Target, a nucleotidyltransferase family protein from Cytophagales: MTESANETLLQLCRLLHKHAVEYLIVGGAAVAIYGHYRMSMLPSGELSDKYDFDFWYNPSYANYYRLLEALEEFGINVDSYRNEQSPNPKKSFFKHSFEDFMVDFLPEILGLGRFNDAFRRKTVSRLDGFDIYTVALADLILSKQATNRGKDQEDIAVLQKLNQRSNPDS

Starting design, an 81-residue minibinder: MKLSAAEILSLALEEDEDPNDFAERRGISVTVSKDERFELARSLSDEGGLVIYRVDDDNNELVIFVQLGDRSKRAIFTLER

A model of the two together, with the target as the first chain:
Amino acid sequence: MTESANETLLQLCRLLHKHAVEYLIVGGAAVAIYGHYRMSMLPSGELSDKYDFDFWYNPSYANYYRLLEALEEFGINVDSYRNEQSPNPKKSFFKHSFEDFMVDFLPEILGLGRFNDAFRRKTVSRLDGFDIYTVALADLILSKQATNRGKDQEDIAVLQKLNQRSNPDS
Amino acid sequence: MKLSAAEILSLALEEDEDPNDFAERRGISVTVSKDERFELARSLSDEGGLVIYRVDDDNNELVIFVQLGDRSKRAIFTLER
């Protein structure tokens, strides 16, 4: 079933764009965008577990509420969060499960510094009539190196090869 | 009696009770490991709600919020170092 998950992901990204949510795709979804090593979502969608779509979001108050607005339009109840006094976006991790996949919105990424710096380096892709934003390839590698898990090593190797072809200087 | 953070929150949601009051009333203390915080958030999100969690490193606390339909609960658990 990858088509239904792809359609839902497209709809989510469209709403993030509509609401001007500042974000960067990271993690496994970003690896899939840059390389095909873990690319199972487009042709078949076969993963060992649910698909994980990780978004690093700008943890400003303004963007936090724009994210809540986008999630609400998507159909997720956010009332208690919207009414919370004095939330702390810089420490707020979002998780929501759909039938076939999960989304995470993360306020920070291990190994990477401030969101705004990474956002200036972003990779922009055109998807179905709107832009999507992905962490730069070099930053994705840094984030995988920081977590340094078994699967991360395989991803790092693929990403390093792609980075060498794009930036052949030492 | 030992209950996981997930069991405490789930039971408190069923009883429409504050999770920290639920645990305190029953003499239950729980520490959440780094791995358990992800599983807790995943488990709660699988019930269809939006989960927001916050890590307070200064106090070794995990604050977790769940919104499921009309019901919302907030719990504070100790993080394992």

The site centred on the target strand running from Phe93 to Ser97 and the neighbouring helix bearing Tyr81. The binder's first strand paired with that strand, its second strand lay against the target's Tyr81, and its third helix covered the target's Lys95, His96 and Met102. Computation, not experiment, lies behind every structure and every effect on binding described here.

The first candidate was L50I. Relative to the starting design, its predicted affinity was sharply lowered. On the binder's first strand, Leu50 had nestled among the target's Leu71, Ile76, Tyr81 and Phe94, whereas the variant could not be placed reliably. Isoleucine is just as hydrophobic but branches closer to the backbone, which suggested a pocket sensitive to shape.

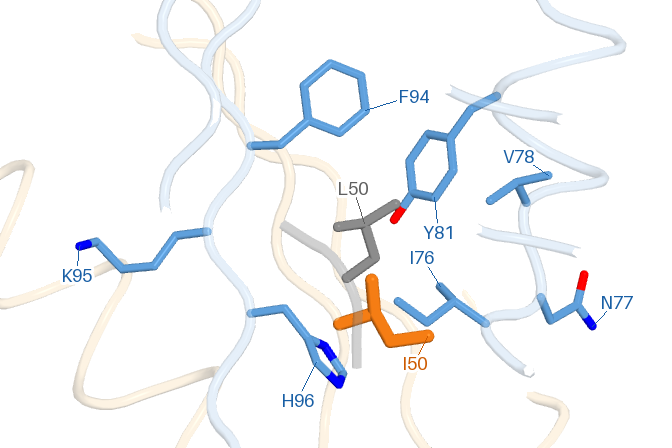
L50I is shown near target Ile76, Tyr81 and Phe94, with the old side chain gray, the new one orange and target residues blue. Dashes in these pictures mark polar contacts in a single prediction; only those that persist from model to model count as bonds in the text.

Candidate R54E showed a large loss in predicted affinity. Further along the same binder strand, Arg54 had formed a salt bridge with the target's Glu84, hydrogen-bonded to its Tyr64 and Ser92, and rested against its Pro87 and Lys91. No dependable complex emerged with glutamate, whose shorter, negative side chain would probably forfeit these bonds and repel Glu84.

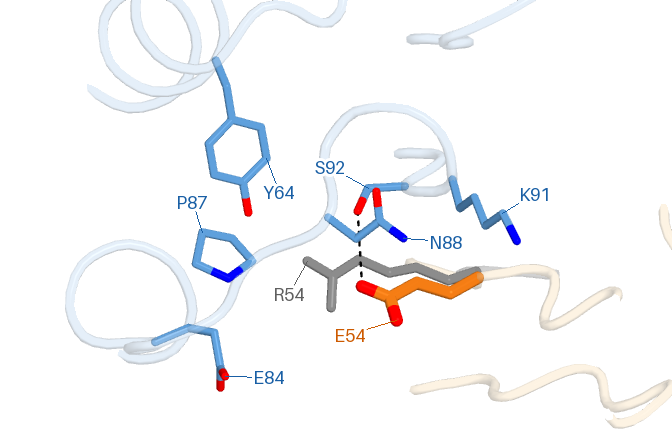
R54E is shown with target Tyr64, Glu84, Pro87, Lys91 and Ser92.

Judged against the running best, the modelled hold of S45G+G49L on the target was far looser. Ser45, in the binder's third helix, had touched the target's Lys95 and His96 and hydrogen-bonded to its Ser97, while the binder's loop residue Gly49 had bonded to His96 through its backbone. The variant's position was uncertain. Glycine may have loosened the helix, or leucine may have strained the loop, but this candidate could not separate the two.

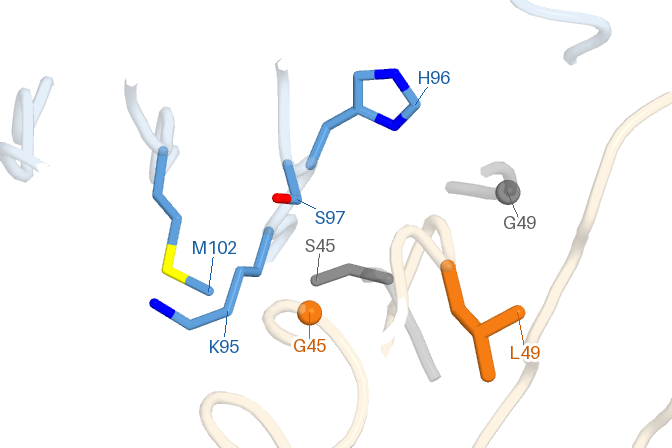
S45G+G49L is shown with target Lys95, His96, Ser97 and Met102.

With V51W, the binder was predicted to bind much more loosely. Its Val51 had helped pair the strands through a backbone hydrogen bond with the target's Lys95. Tryptophan could in principle make the same bond, yet no clear binding mode remained. Its bulk may have crowded the pairing, which a compact, strand-favoring valine suited.

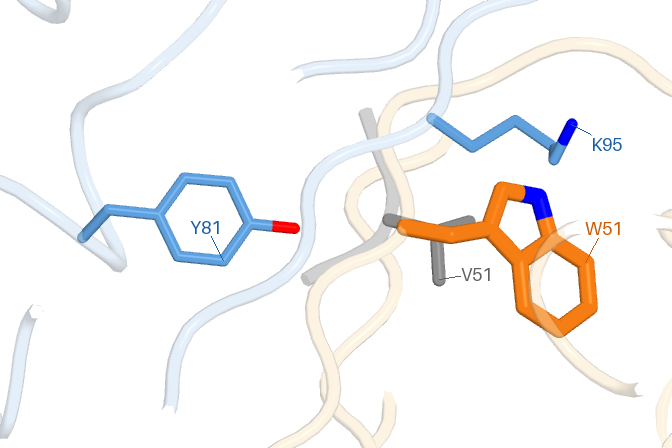
V51W is shown with target Tyr81 and Lys95.

For I52K, the computed affinity declined steeply. Ile52, on the binder's first strand, had lain against the target's Tyr81, Ser92 and Phe94, and the lysine variant found no settled placement. The likely cost was burying a charge beside two aromatic rings where a hydrophobic side chain had fitted.

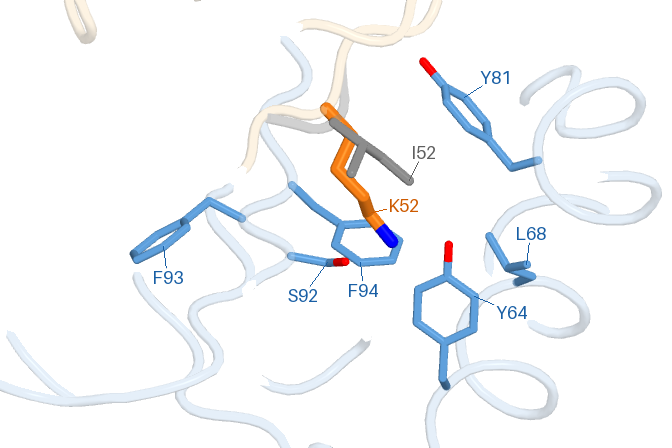
I52K is laid onto the earlier design's pose, with target Tyr64, Tyr81, Ser92 and Phe94.

Next came S45G alone, and relative to the running best its expected affinity was lowered. Glycine left the binder's third helix with no side chain here to meet the target's Lys95, His96 and Ser97, and the new contacts were uncertain. Lost packing and a more flexible helix were plausible causes. The setback was smaller than with S45G+G49L, suggesting that G49L had added harm in that pair.

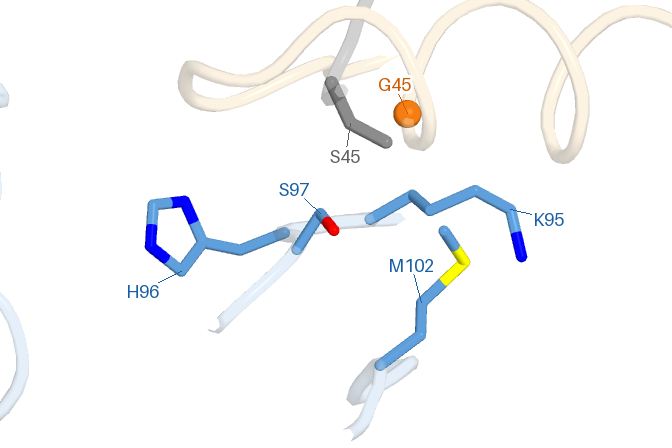
S45G is shown with target Lys95, His96, Ser97 and Met102.

Candidate Y53W+V55W brought a large loss in modelled affinity. On the binder's first strand, Tyr53 had both paired with the backbone of the target's Phe93 and packed against that residue, while Val55 had only grazed the target's Lys91. The variant yielded no trustworthy arrangement. Two large rings may have overfilled this stretch, though neither could be blamed individually.

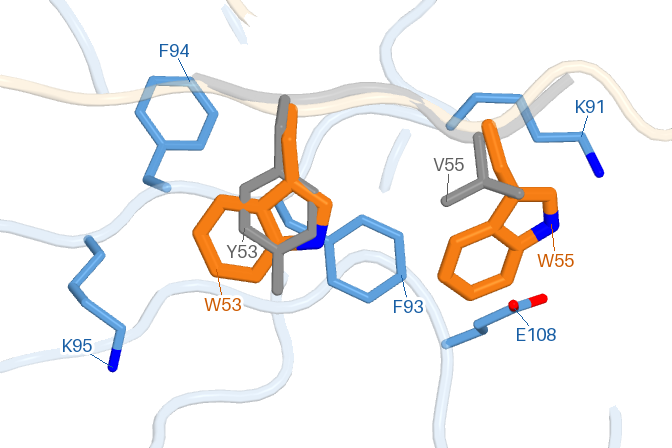
Y53W+V55W is shown with target Lys91, Phe93, Lys95 and Glu108.

Against the running best, the predicted hold of Y53R was much looser. The contact between the binder's Tyr53 and the target's Phe93 gave way to an ill-defined complex. A flexible, charged arginine was probably a poor substitute for an aromatic ring lying against phenylalanine.

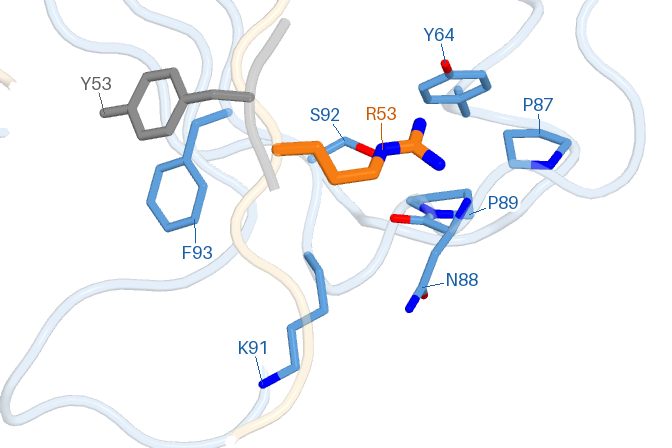
Y53R is laid onto the earlier design's pose, with target Lys91, Ser92 and Phe93.

Carrying L50M, the binder was expected to bind far more loosely. Its Leu50 had occupied the hydrophobic pocket around the target's Leu71 and Ile76, but where methionine would sit was unresolved. Like isoleucine, this longer, unbranched side chain kept the nonpolar character and altered the outline, again pointing to shape.

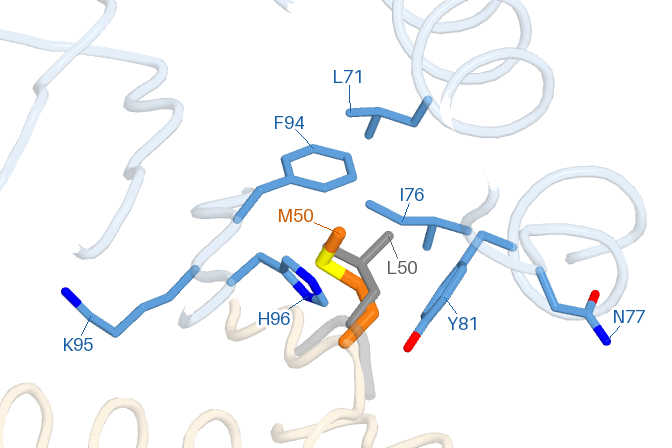
L50M is shown with target Leu71, Ile76, Tyr81 and Phe94.

For L50F, the predicted affinity declined sharply. An aromatic ring might seem a natural partner for the target's Tyr81 and Phe94, both of which the binder's Leu50 had touched, but no convincing fit appeared. Three different hydrophobic replacements had now fared badly, implying that the pocket favored leucine's particular size and branching.

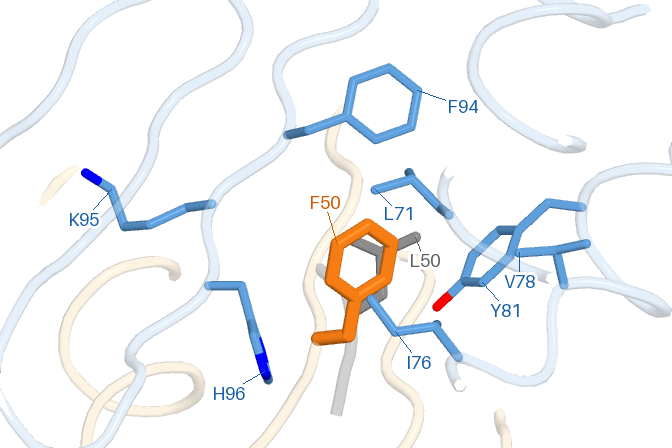
L50F is shown with target Leu71, Ile76, Tyr81 and Phe94.

Candidate S45D+Y53F gave a large loss in computed affinity. The binder's Ser45 had met the target's Lys95, His96 and Ser97, and its Tyr53 had met the target's Phe93. None of these contacts could be established afterwards. Aspartate put a charge and a poor helix former at a packed position, while phenylalanine removed only a hydroxyl. That made aspartate the likelier cause on chemical grounds, but neither change was tested alone.

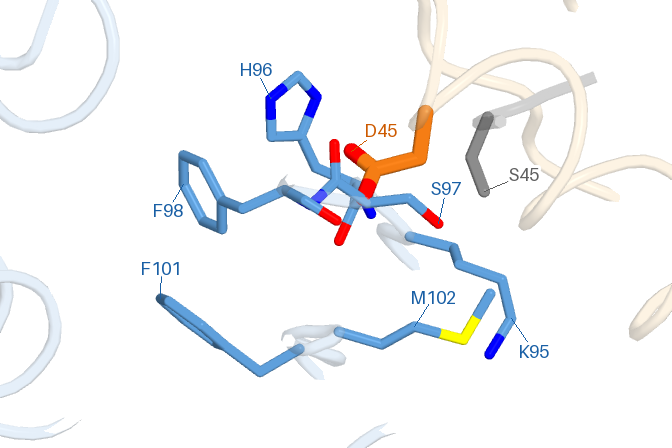
S45D is laid onto the earlier design's pose, with target Lys95, His96, Ser97 and Met102.

Judged against the running best, still the starting design, the modelled hold of S45A was firmer. The binder's Ala45 kept the packing against the target's Lys95 and His96 but gave up the hydrogen bond to its Ser97. The binder's Arg42 also came close to the like-charged Lys95, a contact unlikely to have helped. Taken with the glycine result, this suggested that a small, helix-favoring side chain mattered more than the hydrogen bond. S45A was carried forward.

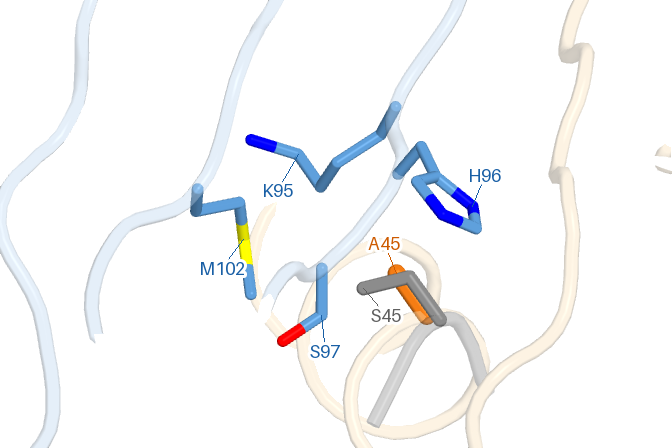
S45A is shown with target Lys95, His96, Ser97 and Met102.

With Y53E added, the binder was predicted to bind much more loosely than the new running best. Glutamate removed the ring that had rested on the target's Phe93, and the binder could no longer be positioned with confidence. Since both charges had now done poorly here, lost aromatic packing was a better explanation than the sign of the charge.

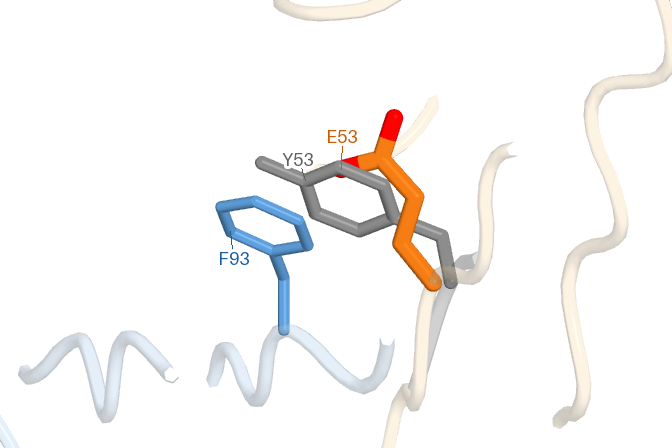
Y53E is laid onto the earlier design's pose, with target Phe93.

For L9M, the computed affinity improved. This position lay in the binder's first helix, and neither leucine nor methionine made lasting contact with the target, so the contacts did not explain the gain. L9M joined S45A in the running best.

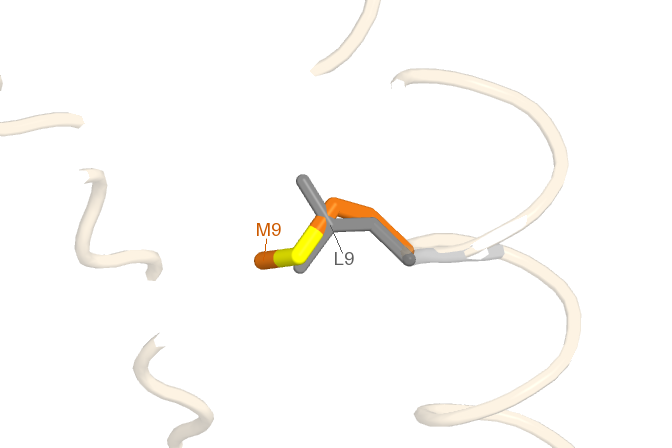
L9M is shown with no target residue close enough to be drawn.

Then came D46E+N59R, and relative to the running best its predicted affinity was raised. In the binder's third helix, Asp46 had formed a salt bridge with the target's Lys50 and a hydrogen bond with its Ser97. The longer Glu46 leaned on the target's Met102 instead, and the binder's Leu50 gained packing against the target's His96. Binder loop position 59 had no persistent target contact before or after. Added packing may have outweighed the lost polar bonds, but the gain could not be assigned to either change. Both were kept.

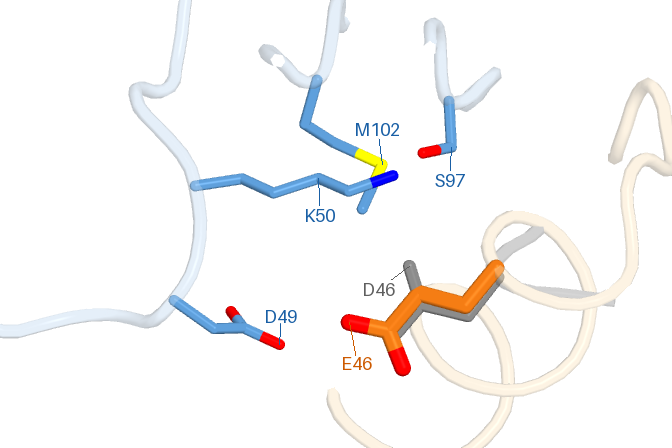
D46E is shown with target Asp49, Lys50, Ser97 and Met102.

The best design overall was L9M+S45A+D46E+N59R, with a confidently modelled interface and far better predicted binding than the start. Its sequence was: MKLSAAEIMSLALEEDEDPNDFAERRGISVTVSKDERFELARSLAEEGGLVIYRVDDDRNELVIFVQLGDRSKRAIFTLER

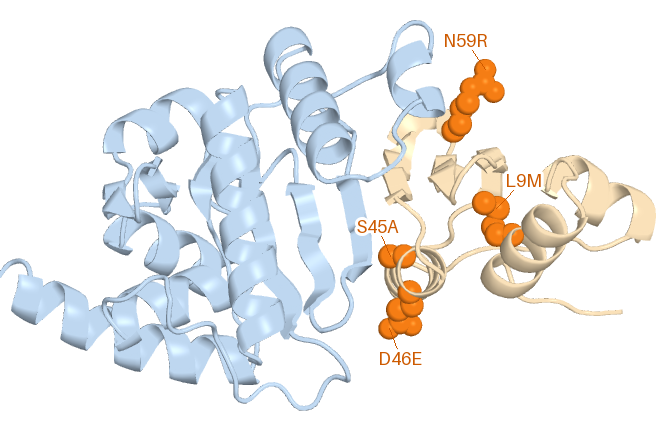
The whole final complex is shown with the target pale blue, the binder pale orange and the side chains that differ from the start as orange spheres.

The predictions favored a binder whose first strand paired, through the backbone of Val51 and Tyr53, with the target's Lys95 and Phe93. Along that binder strand, they preferred leucine at 50 for the hydrophobic pocket, compact valine at 51, hydrophobic isoleucine at 52 against the target's Tyr81 and Phe94, tyrosine's ring at 53, and arginine at 54 to reach the target's Glu84, Tyr64 and Ser92. The binder's Phe65 and Gln67 covered the target's Tyr81, and its Arg42 formed a salt bridge with the target's Asp52 in the final complex, though these positions were never varied.

In the binder's third helix, the predictions favored small, nonpolar alanine at 45, and glutamate at 46 when accompanied by arginine at loop position 59. Methionine at 9 helped without a steady target contact. They argued against reshaping Leu50, placing a bulky ring at 51, introducing charge at 52 or 53, reversing the charge at 54 or removing the side chain at 45. Leucine at 49, aspartate at 45, phenylalanine at 53 and tryptophan at 53 or 55 appeared only in losing pairs, so their individual costs remained less certain.